Client: A phenylalanine sits on a strand of my target, a bacterial cyclase/dehydrase, in a site rich in leucine and methionine.

The target is: MIKVGRRCHIEGVTPEQVFATLSDPALISQILPRVQKTELLNRDDVARRARLVTYMSMGGLFGTIRCEGDLTWQDNREIVFTVRTPLPVETRWVLSQAVNGTDLQVIMGIDLAPLLGMMASFVPEKTVADMLGADLETALRGVARQARQTLTARAAA

My starting nanobody is: EVQLVESGGGVVQPGRSLRLSCAASGFSIEKYVMHWVRQAPGKGLEWIGNILAEWLTLYNPSLKSLVTISRDDSTNTLYLQMNSLRAEDTAIYYCARSIVPTVNPDDFDYWGKGTLVTVSS

Predicted complex (target, then binder):
């Protein structure tokens, strides 16, 4: 299991505004460059659970991987997406109120062993972690941008 | 017709660097697992590493600090960068292809004819 975390502060937005951005399937592919497409299979707002598909562009031998998984959340505080097969991934977003904005943390864990079999022991974990970290930094900047744009649109309506 | 042609071998001094190339034809290298393997005089085959995607290159643990595998999909060429060469790195270097992720040479379906690297003071 390779785990990577990144965090940022988003000035001028509330946790509710950031959460709205993170929970909108229409915005996910604009924020997450490896996500080509999303599909919401079902959603239960009372249970705070959903079944979501993402189509992840991994390139090379892997091509595009269909990641069907469980989305769970705590309103305005946390969102977790968990995929078990074919590529085990857990992505956890944690939001907290800050003095002049919102603190946002993302933690991603990935297990390449189901795709690689016995070759998993050869994986250069630091190199993969560095690549995933750069992806998470890009995603955090995208979330910040979209949260501010959503605030502007709501205020004008 | 599938062909793999290695180049860049020759005589180099210890401590120097060398880059080998493998020109592929008859298929797109991005769709397969591409490998580097070497054979020192009187020894068996030693797997050096492979590349499965732009972001995922695997190495023999004993060599990972000395080598870098890359590819250029637009020229259909595989590369092996070797640094801090030692006399024990003297070998014939082969590129090879497999359809599946593997380190077992028995699973490699096409091989180049090799390029000789001699590390000598």
């Amino acid at each position: 299991m390779i785990k990577v975390g990144r965090r940022c502060h988003i000035e001028g937005v509330t946790p509710e505004q950031v959460f709205a951005t993170l929970s909108d399937p229409a915005l996910i592919s604009q924020i997450l460059p490896r996500v080509q497409k999303t599909e919401l299979l079902n959603r239960d707002d009372v249970a705070r659970r959903a079944r979501l598909v993402t189509y992840m562009s991994m390139g090379g031998l892997f091509g595009t991987i269909r990641c069907e998984g469980d989305l769970t959340w705590q309103d305005n505080r946390e969102i977790v997406f968990t995929v078990r097969t074919p590529l085990p991934v857990e992505t956890r977003w944690v939001l907290s109120q800050a003095v002049n904005g919102t603190d946002l943390q993302v933690i991603m864990g990935i297990d390449l062993a189901p795709l690689l079999g016995m070759m998993a022991s050869f994986v250069p974990e630091k190199t993969v972690a560095d690549m995933l970290g750069a992806d998470l930094e890009t995603a955090l900047r995208g979330v910040a941008r979209q949260a501010r744009q959503t605030l502007t649109a709501r205020a004008a309506a | 017709e599938v062909q793999l042609v290695e180049s860049g071998g020759g005589v180099v001094q210890p401590g120097r660097s060398l880059r080998l190339s493998c020109a592929a034809s008859g298929f797109s290298i991005e769709k397969y697992v591409m490998h580097w393997v070497r054979q020192a005089p009187g020894k068996g085959l030693e797997w050096i590493g492979n590349i499965l995607a732009e972001w995922l290159t695997l190495y023999n643990p004993s060599l990972k600090s000395l080598v870098t595998i890359s590819r250029d999909d637009s020229t259909n060429t595989l590369y092996l960068q070797m640094n801090s060469l030692r006399a024990e790195d003297t070998a014939i270097y082969y590129c090879a292809r497999s359809i599946v992720p593997t380190v077992n040479p028995d699973d490699f379906d096409y091989w180049g004819k090799g390029t000789l690297v001699t590390v000598s003071s």

Consultant: The structures, and every verdict on whether binding rises, falls or holds, are computed rather than measured. Numbering runs sequentially along each chain, not by an antibody scheme. Each trial alters the parent, meaning the best binder so far.

Client: Good or bad for binding: glutamate 30 to leucine with leucine 52 to methionine? Glu30 grazes target Gly60 and Leu61. Leu52, in CDR2, lies against target Leu61 and Phe62, sharing a backbone hydrogen bond with Leu61.

Consultant: Bad, and predicted to be severely so. No reliable binding arrangement emerges. Flexible methionine may unsettle the strand pairing, but either replacement could be responsible.

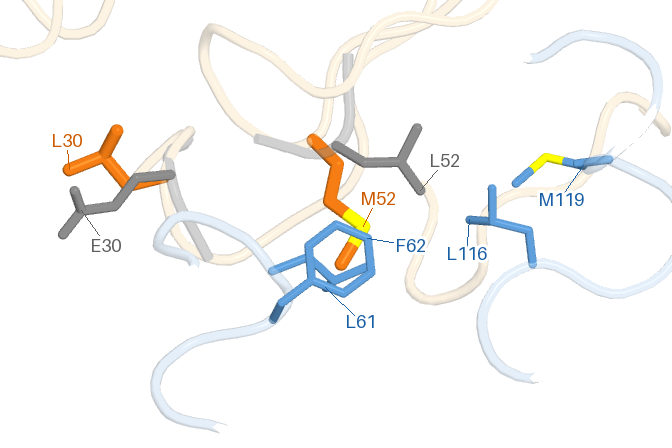
Leucine 52 to methionine and glutamate 30 to leucine are overlaid on the parent, old side chains gray and new orange, with target Leu61 and Phe62 in blue. The close-ups each come from a single predicted structure, whose polar contacts are dashed; the discussion ignores those that don't recur across predictions.

Client: Would proline 101 to valine disrupt binding? This CDR3 proline rests on target Met119.

Consultant: No, predicted binding looks undisturbed, and the parent stays. Valine keeps that contact, with some shifts elsewhere, so another small nonpolar residue apparently serves.

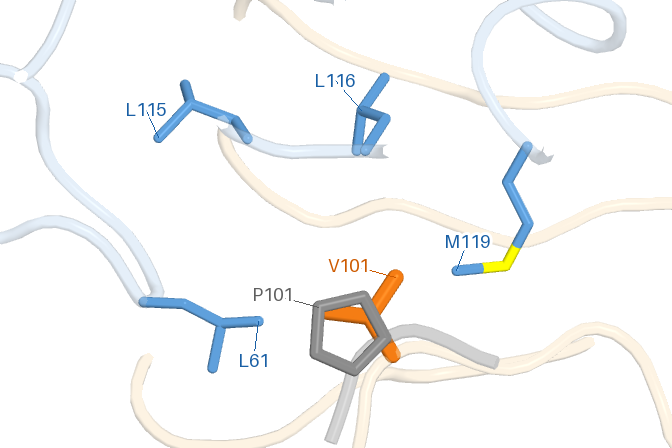
Proline 101 to valine is shown with target Leu116 and Met119.

Client: Tell me plainly whether tryptophan 55 to methionine helps or harms. In CDR2, Trp55 touches target Met58, Phe62, Leu112 and Met131, and hydrogen-bonds to the Met58 backbone.

Consultant: It harms predicted binding greatly, leaving no credible complex. Methionine is hydrophobic too, but probably cannot replace the broad ring and its NH donor.

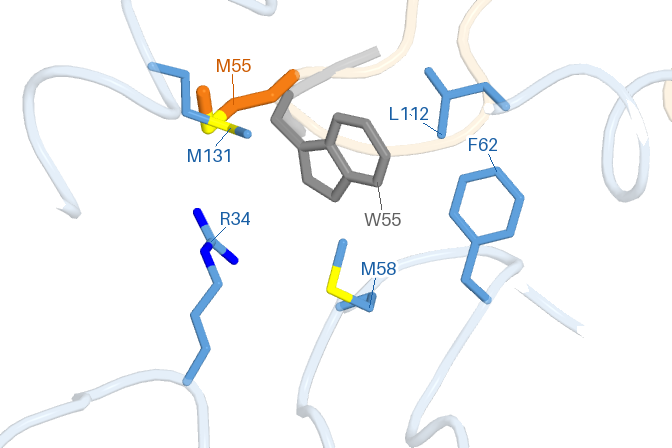
Tryptophan 55 to methionine is overlaid near target Met58 and Phe62.

Client: Say we engineer in tyrosine 59 to leucine and valine 103 to proline. Tyr59 in CDR2 brushes target Phe122, while Val103 in CDR3 meets target Met119 and Phe122. Gain, loss or no real change?

Consultant: A predicted gain, and this becomes the parent. Pro103 keeps both contacts. Leu59 makes a backbone hydrogen bond with target Phe122 and touches target Pro124, while binder Leu56 reaches target Val123. Proline may steady its loop, though neither replacement can take sole credit.

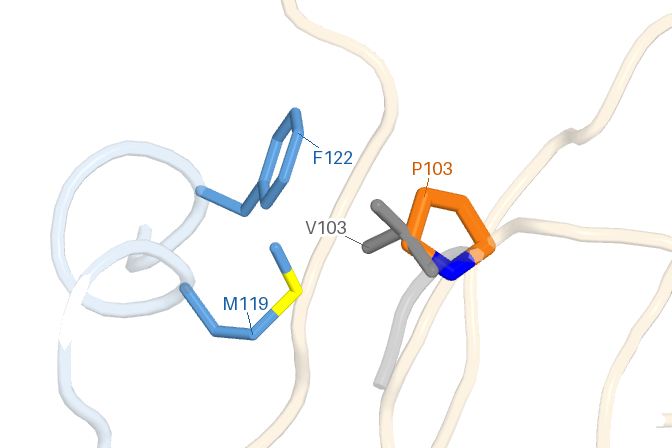
Valine 103 to proline is shown with target Met119 and Phe122.

Client: Is the leucine 52 to phenylalanine variant predicted to be the better binder? The leucine adjoins target Leu61 and Phe62.

Consultant: No, predicted far worse, with no dependable placement. The ring may be too bulky where the two backbones pair.

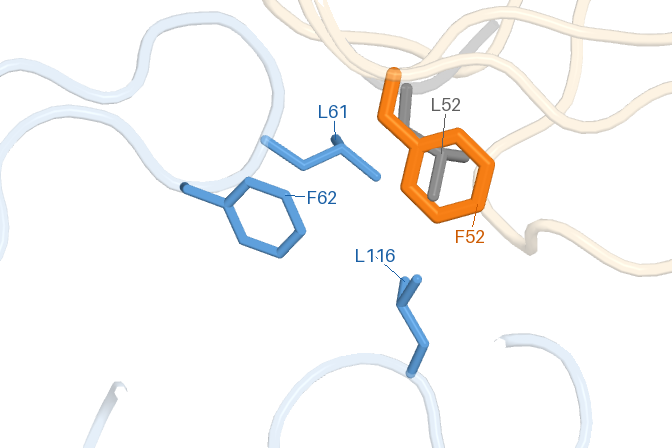
Leucine 52 to phenylalanine is shown with target Leu61 and Phe62.

Client: Any binding penalty from tryptophan 55 to methionine in this parent? Trp55 still bonds to target Met58 amid the same neighbours.

Consultant: Yes, a heavy predicted penalty, and again no convincing complex. The improved parent apparently cannot make up for the missing indole ring.

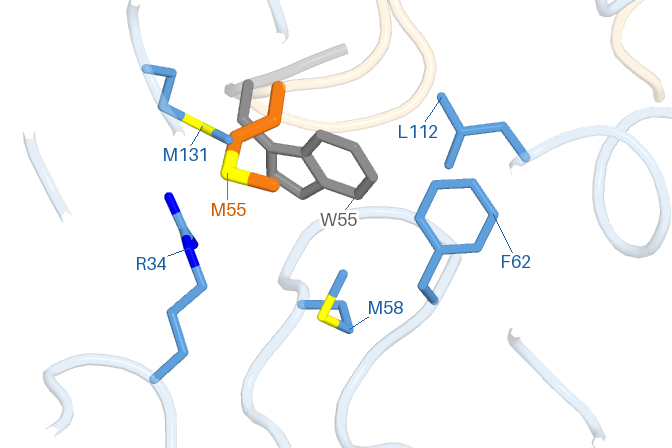
Tryptophan 55 to methionine is overlaid near target Met58, Leu112 and Met131.

Client: Good or bad: leucine 56 to tyrosine? This CDR2 leucine nestles among target Phe62, Leu116 and Val123.

Consultant: Very bad, by prediction. The binder finds no settled position, perhaps because a larger ring with a polar tip fits poorly between the target's strand and helix.

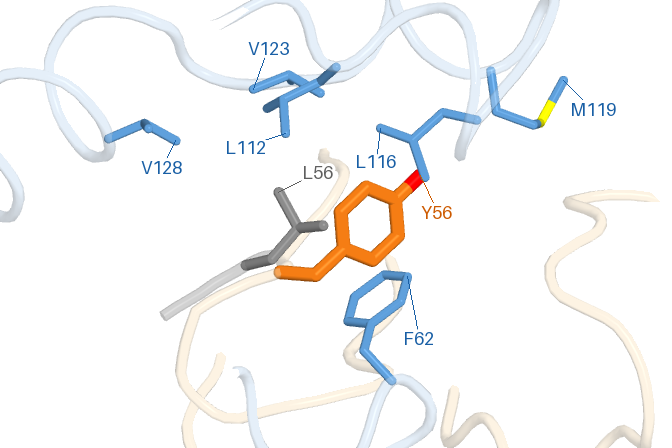
Leucine 56 to tyrosine is overlaid near target Phe62, Leu116 and Val123.

Client: Would proline 101 to threonine with threonine 102 to alanine disrupt binding? Both CDR3 residues only skim target Met119.

Consultant: Yes, predicted binding is badly disrupted, with no trustworthy arrangement. Such light contacts don't explain it. The loop's shape may change, through either replacement.

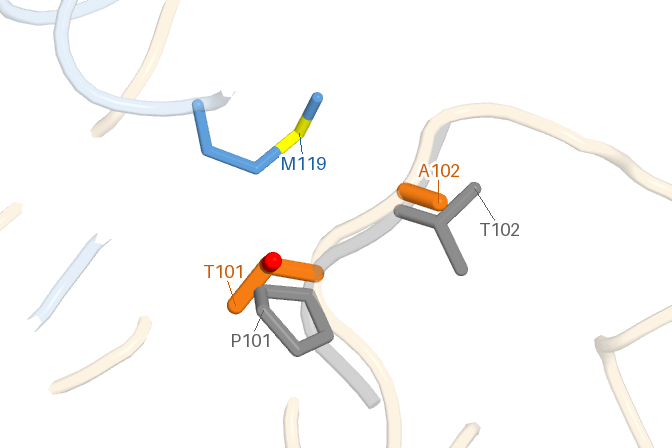
Proline 101 to threonine and threonine 102 to alanine are overlaid near target Met119.

Client: Plainly, does tryptophan 55 to phenylalanine help or harm? The indole spans target Met58, Phe62, Leu112 and Met131.

Consultant: It harms, sharply, in the prediction, and no reliable complex forms. Aromatic character alone seems insufficient, since phenylalanine is smaller and its ring donates no hydrogen bond.

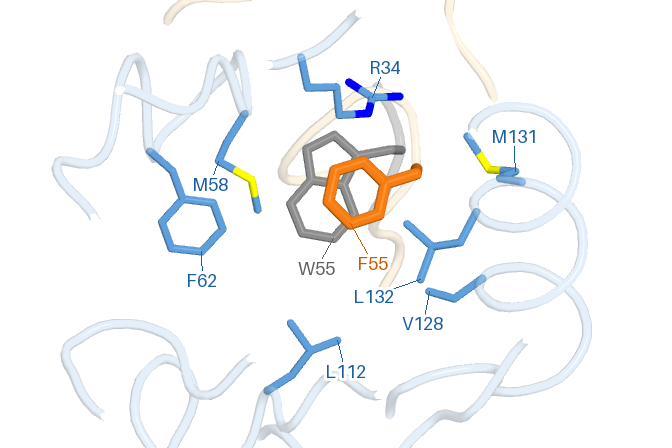
Tryptophan 55 to phenylalanine is shown with target Met58, Phe62 and Met131.

Client: Say we introduce glutamate 30 to glutamine and alanine 53 to phenylalanine. Glu30 in CDR1 grazes target Gly60 and Leu61, and Ala53 in CDR2 touches target Phe62. Gain, loss or no change?

Consultant: A predicted loss. Gln30 stays peripheral, and Phe53 adds target Met58 and Leu61, but binder Leu52 and Trp55 lose their hydrogen bonds to the target backbone. The ring may wedge CDR2 away from the strand, although its effect isn't isolated.

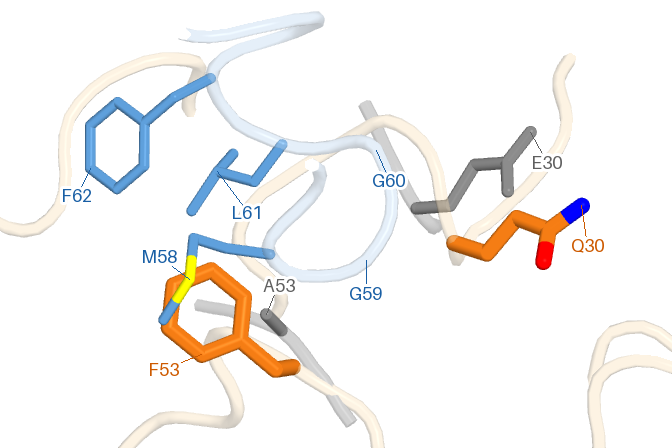
Alanine 53 to phenylalanine and glutamate 30 to glutamine are shown with target Met58 through Phe62.

Client: Is valine 33 to alanine with proline 103 to threonine predicted to bind better? Val33 in CDR1 hardly reaches target Leu61, while Pro103 leans on target Met119 and Phe122.

Consultant: No, predicted far worse, without a credible fit. Polar threonine may suit that greasy helix poorly, but this trial alone cannot separate the replacements.

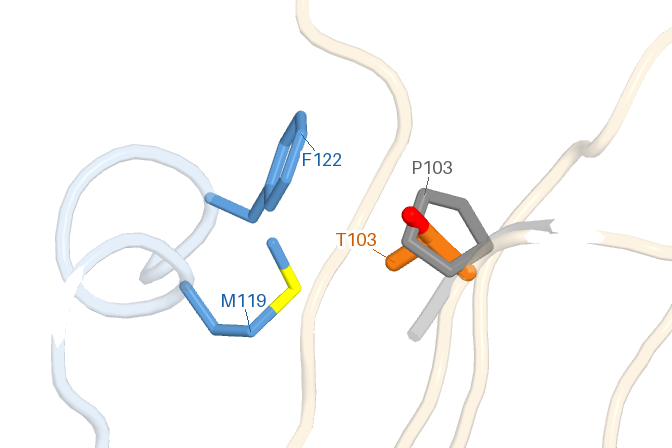
Proline 103 to threonine is overlaid near target Met119 and Phe122.

Client: Any penalty from tryptophan 55 to tyrosine? The tryptophan combines hydrophobic packing with its bond to target Met58.

Consultant: Yes, a large predicted penalty, with no dependable complex. Tyrosine can donate a hydrogen bond, but presumably lacks the geometry to bond and pack as the indole does.

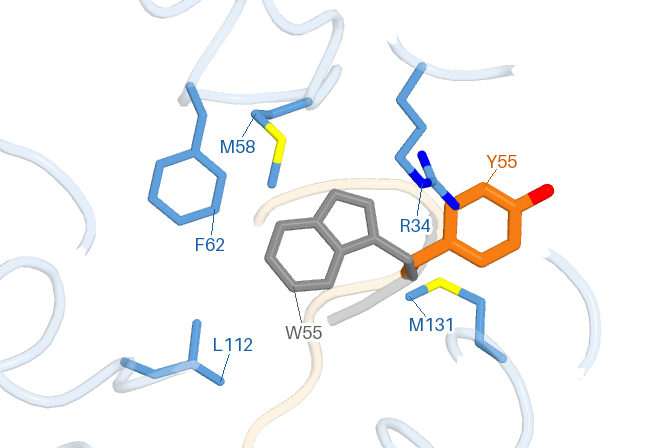
Tryptophan 55 to tyrosine is overlaid near target Met58 and Phe62.

Client: Good or bad: valine 33 to alanine alone? The valine just brushes target Leu61.

Consultant: Good, by a wide predicted margin, and this becomes the parent. Ala33 still hardly touches the target, but binder Pro101 gains target Leu61 and Leu116, and framework Trp47 gains target Met119. Some contacts go, including binder Leu59's backbone bond. A smaller side chain may let CDR3 settle closer. This also implicates Thr103 in the earlier paired loss.

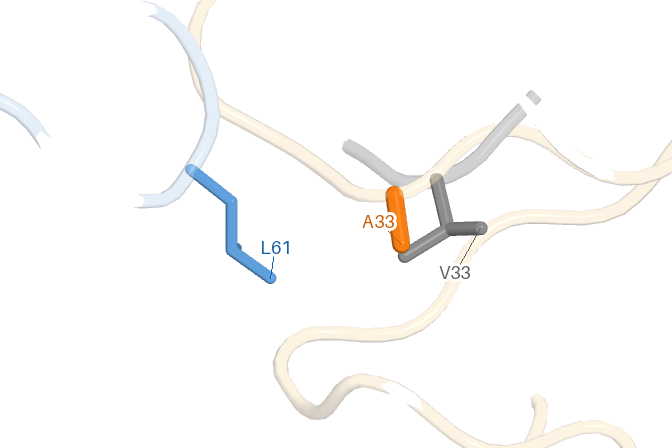
Valine 33 to alanine is shown with target Leu61.

Client: Would alanine 53 to phenylalanine with leucine 58 to isoleucine disrupt binding? Ala53 meets target Phe62, and Leu58, also in CDR2, covers target Met119, Phe122 and Val123.

Consultant: Yes, predicted binding falls steeply. Ile58 loses target Val123. Phe53 adds target Met58 and Gly59, but the hydrogen bonds from binder Leu52 and Trp55 vanish again, which suggests crowding.

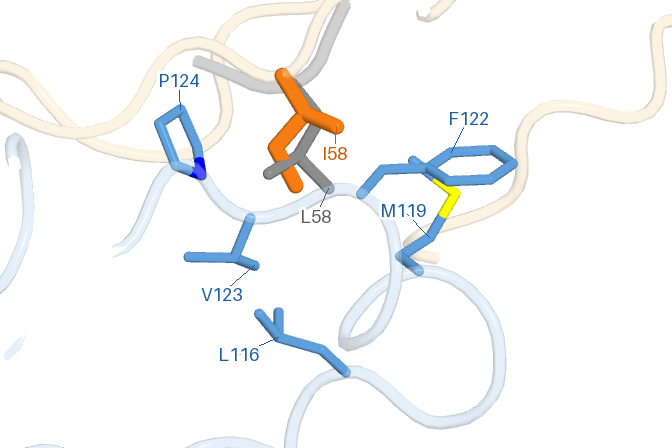
Leucine 58 to isoleucine is shown with target Met119, Phe122 and Val123.

Client: Tell me whether alanine 53 to methionine with leucine 59 to tyrosine helps or harms. Ala53 sits against target Phe62, and Leu59 now only skims target Phe122.

Consultant: It harms predicted binding. Met53 adds target Met58, while Tyr59 holds no lasting contact. Binder Leu52 and Trp55 both lose target Phe62, and Trp55 also loses target Leu112. Bulk at 53 is again a plausible but unproven cause.

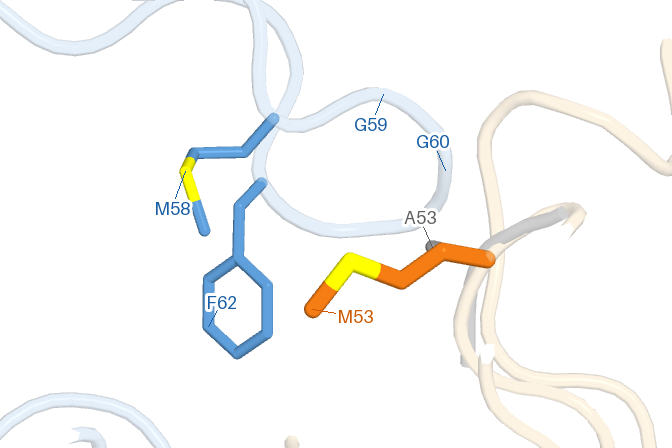
Alanine 53 to methionine is shown with target Met58 and Phe62.

Client: Say we make tyrosine 32 to tryptophan and threonine 57 to tyrosine. Tyr32 in CDR1 grazes target Leu61, and Thr57 in CDR2 grazes target Pro124. Gain, loss or no change?

Consultant: A predicted loss. Trp32 stays marginal, while Tyr57 lies against target Pro124 and Thr127, hydrogen-bonding to the latter. Binder Pro101 loses target Leu116, but contacts mostly grow, so they don't readily explain the result.

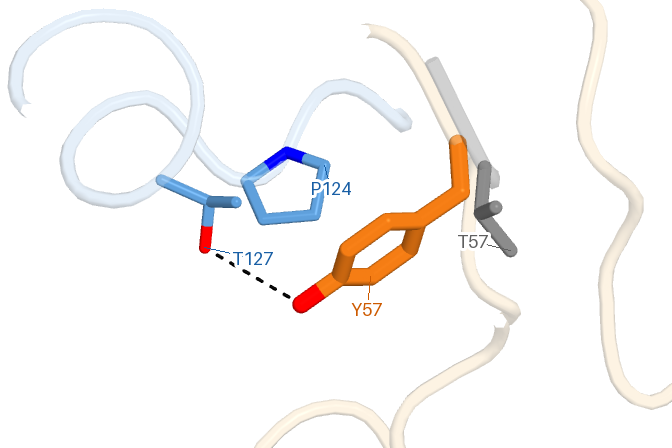
Threonine 57 to tyrosine is shown with target Pro124 and Thr127.

Client: Is lysine 31 to glutamate with alanine 33 to glycine predicted to bind better? Both CDR1 residues lightly touch target Leu61, and Lys31 also brushes target Gly60.

Consultant: No, predicted comparable, so the parent stays. Those light contacts persist, though binder Pro101 loses target Leu61. The charge reversal is probably tolerated because it lies at the rim.

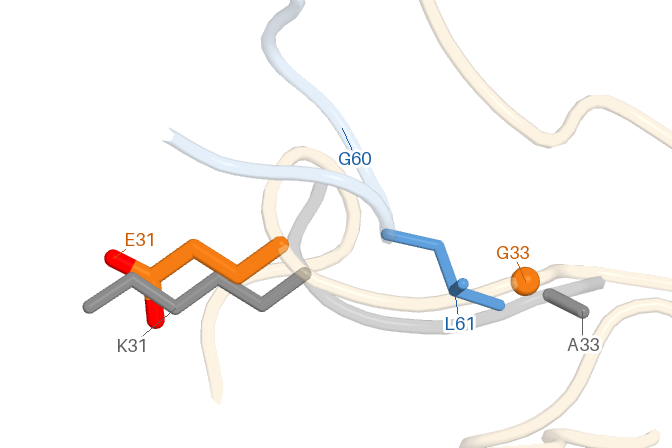
Lysine 31 to glutamate and alanine 33 to glycine are shown with target Gly60 and Leu61.

Client: Any penalty from leucine 58 to isoleucine alone? The leucine contacts target Met119, Phe122 and Val123.

Consultant: None predicted, and no bonus either, so leucine stays. Isoleucine gives up target Val123 but keeps the others, which apparently suffices. That points to Phe53 as the likely problem when the two are combined.

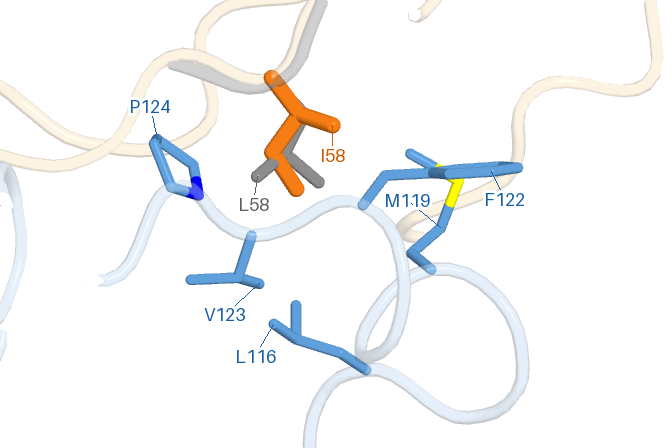
Leucine 58 to isoleucine is shown with target Met119, Phe122 and Val123.

Client: Which design ranks highest overall?

Consultant: The one carrying valine 33 to alanine, tyrosine 59 to leucine and valine 103 to proline, which is predicted to bind far better than the start.

Its sequence is: EVQLVESGGGVVQPGRSLRLSCAASGFSIEKYAMHWVRQAPGKGLEWIGNILAEWLTLLNPSLKSLVTISRDDSTNTLYLQMNSLRAEDTAIYYCARSIVPTPNPDDFDYWGKGTLVTVSS

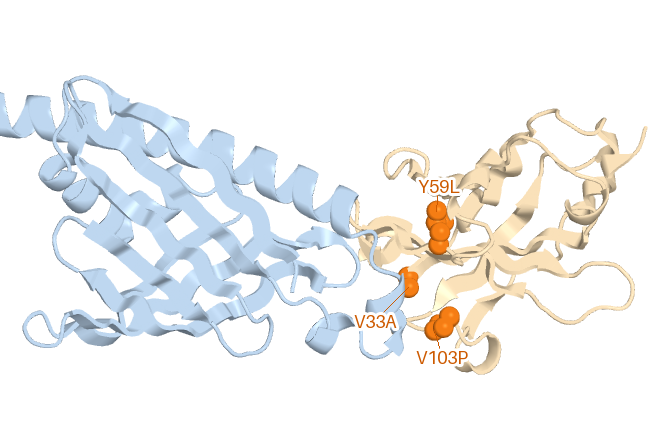
The whole complex shows the target in pale blue and the binder in pale orange, with side chains that differ from the start as orange spheres.

Client: What does this target want from a binder?

Consultant: The predictions favor a closely fitted hydrophobic surface anchored by hydrogen bonds to the target's strand. Binder Trp55 bonds to target Met58 and binder Leu52 to target Leu61, and both join binder Ala53 and Leu56 around target Phe62. On the helical side, binder Trp47 and a leucine or isoleucine at 58 cover target Met119 and Phe122, helped by binder Pro61 and Pro103. The predictions also favor alanine or glycine at binder position 33 and a compact nonpolar residue at 101.

In the binder, they argue against replacing Trp55 or putting aromatic rings at 52 or 56. Less certainly, because the evidence comes from paired replacements, they disfavor bulk at 53 and threonine in place of the CDR3 prolines. Extra contacts alone don't ensure better predicted binding, especially when they cost the hydrogen bonds to the strand.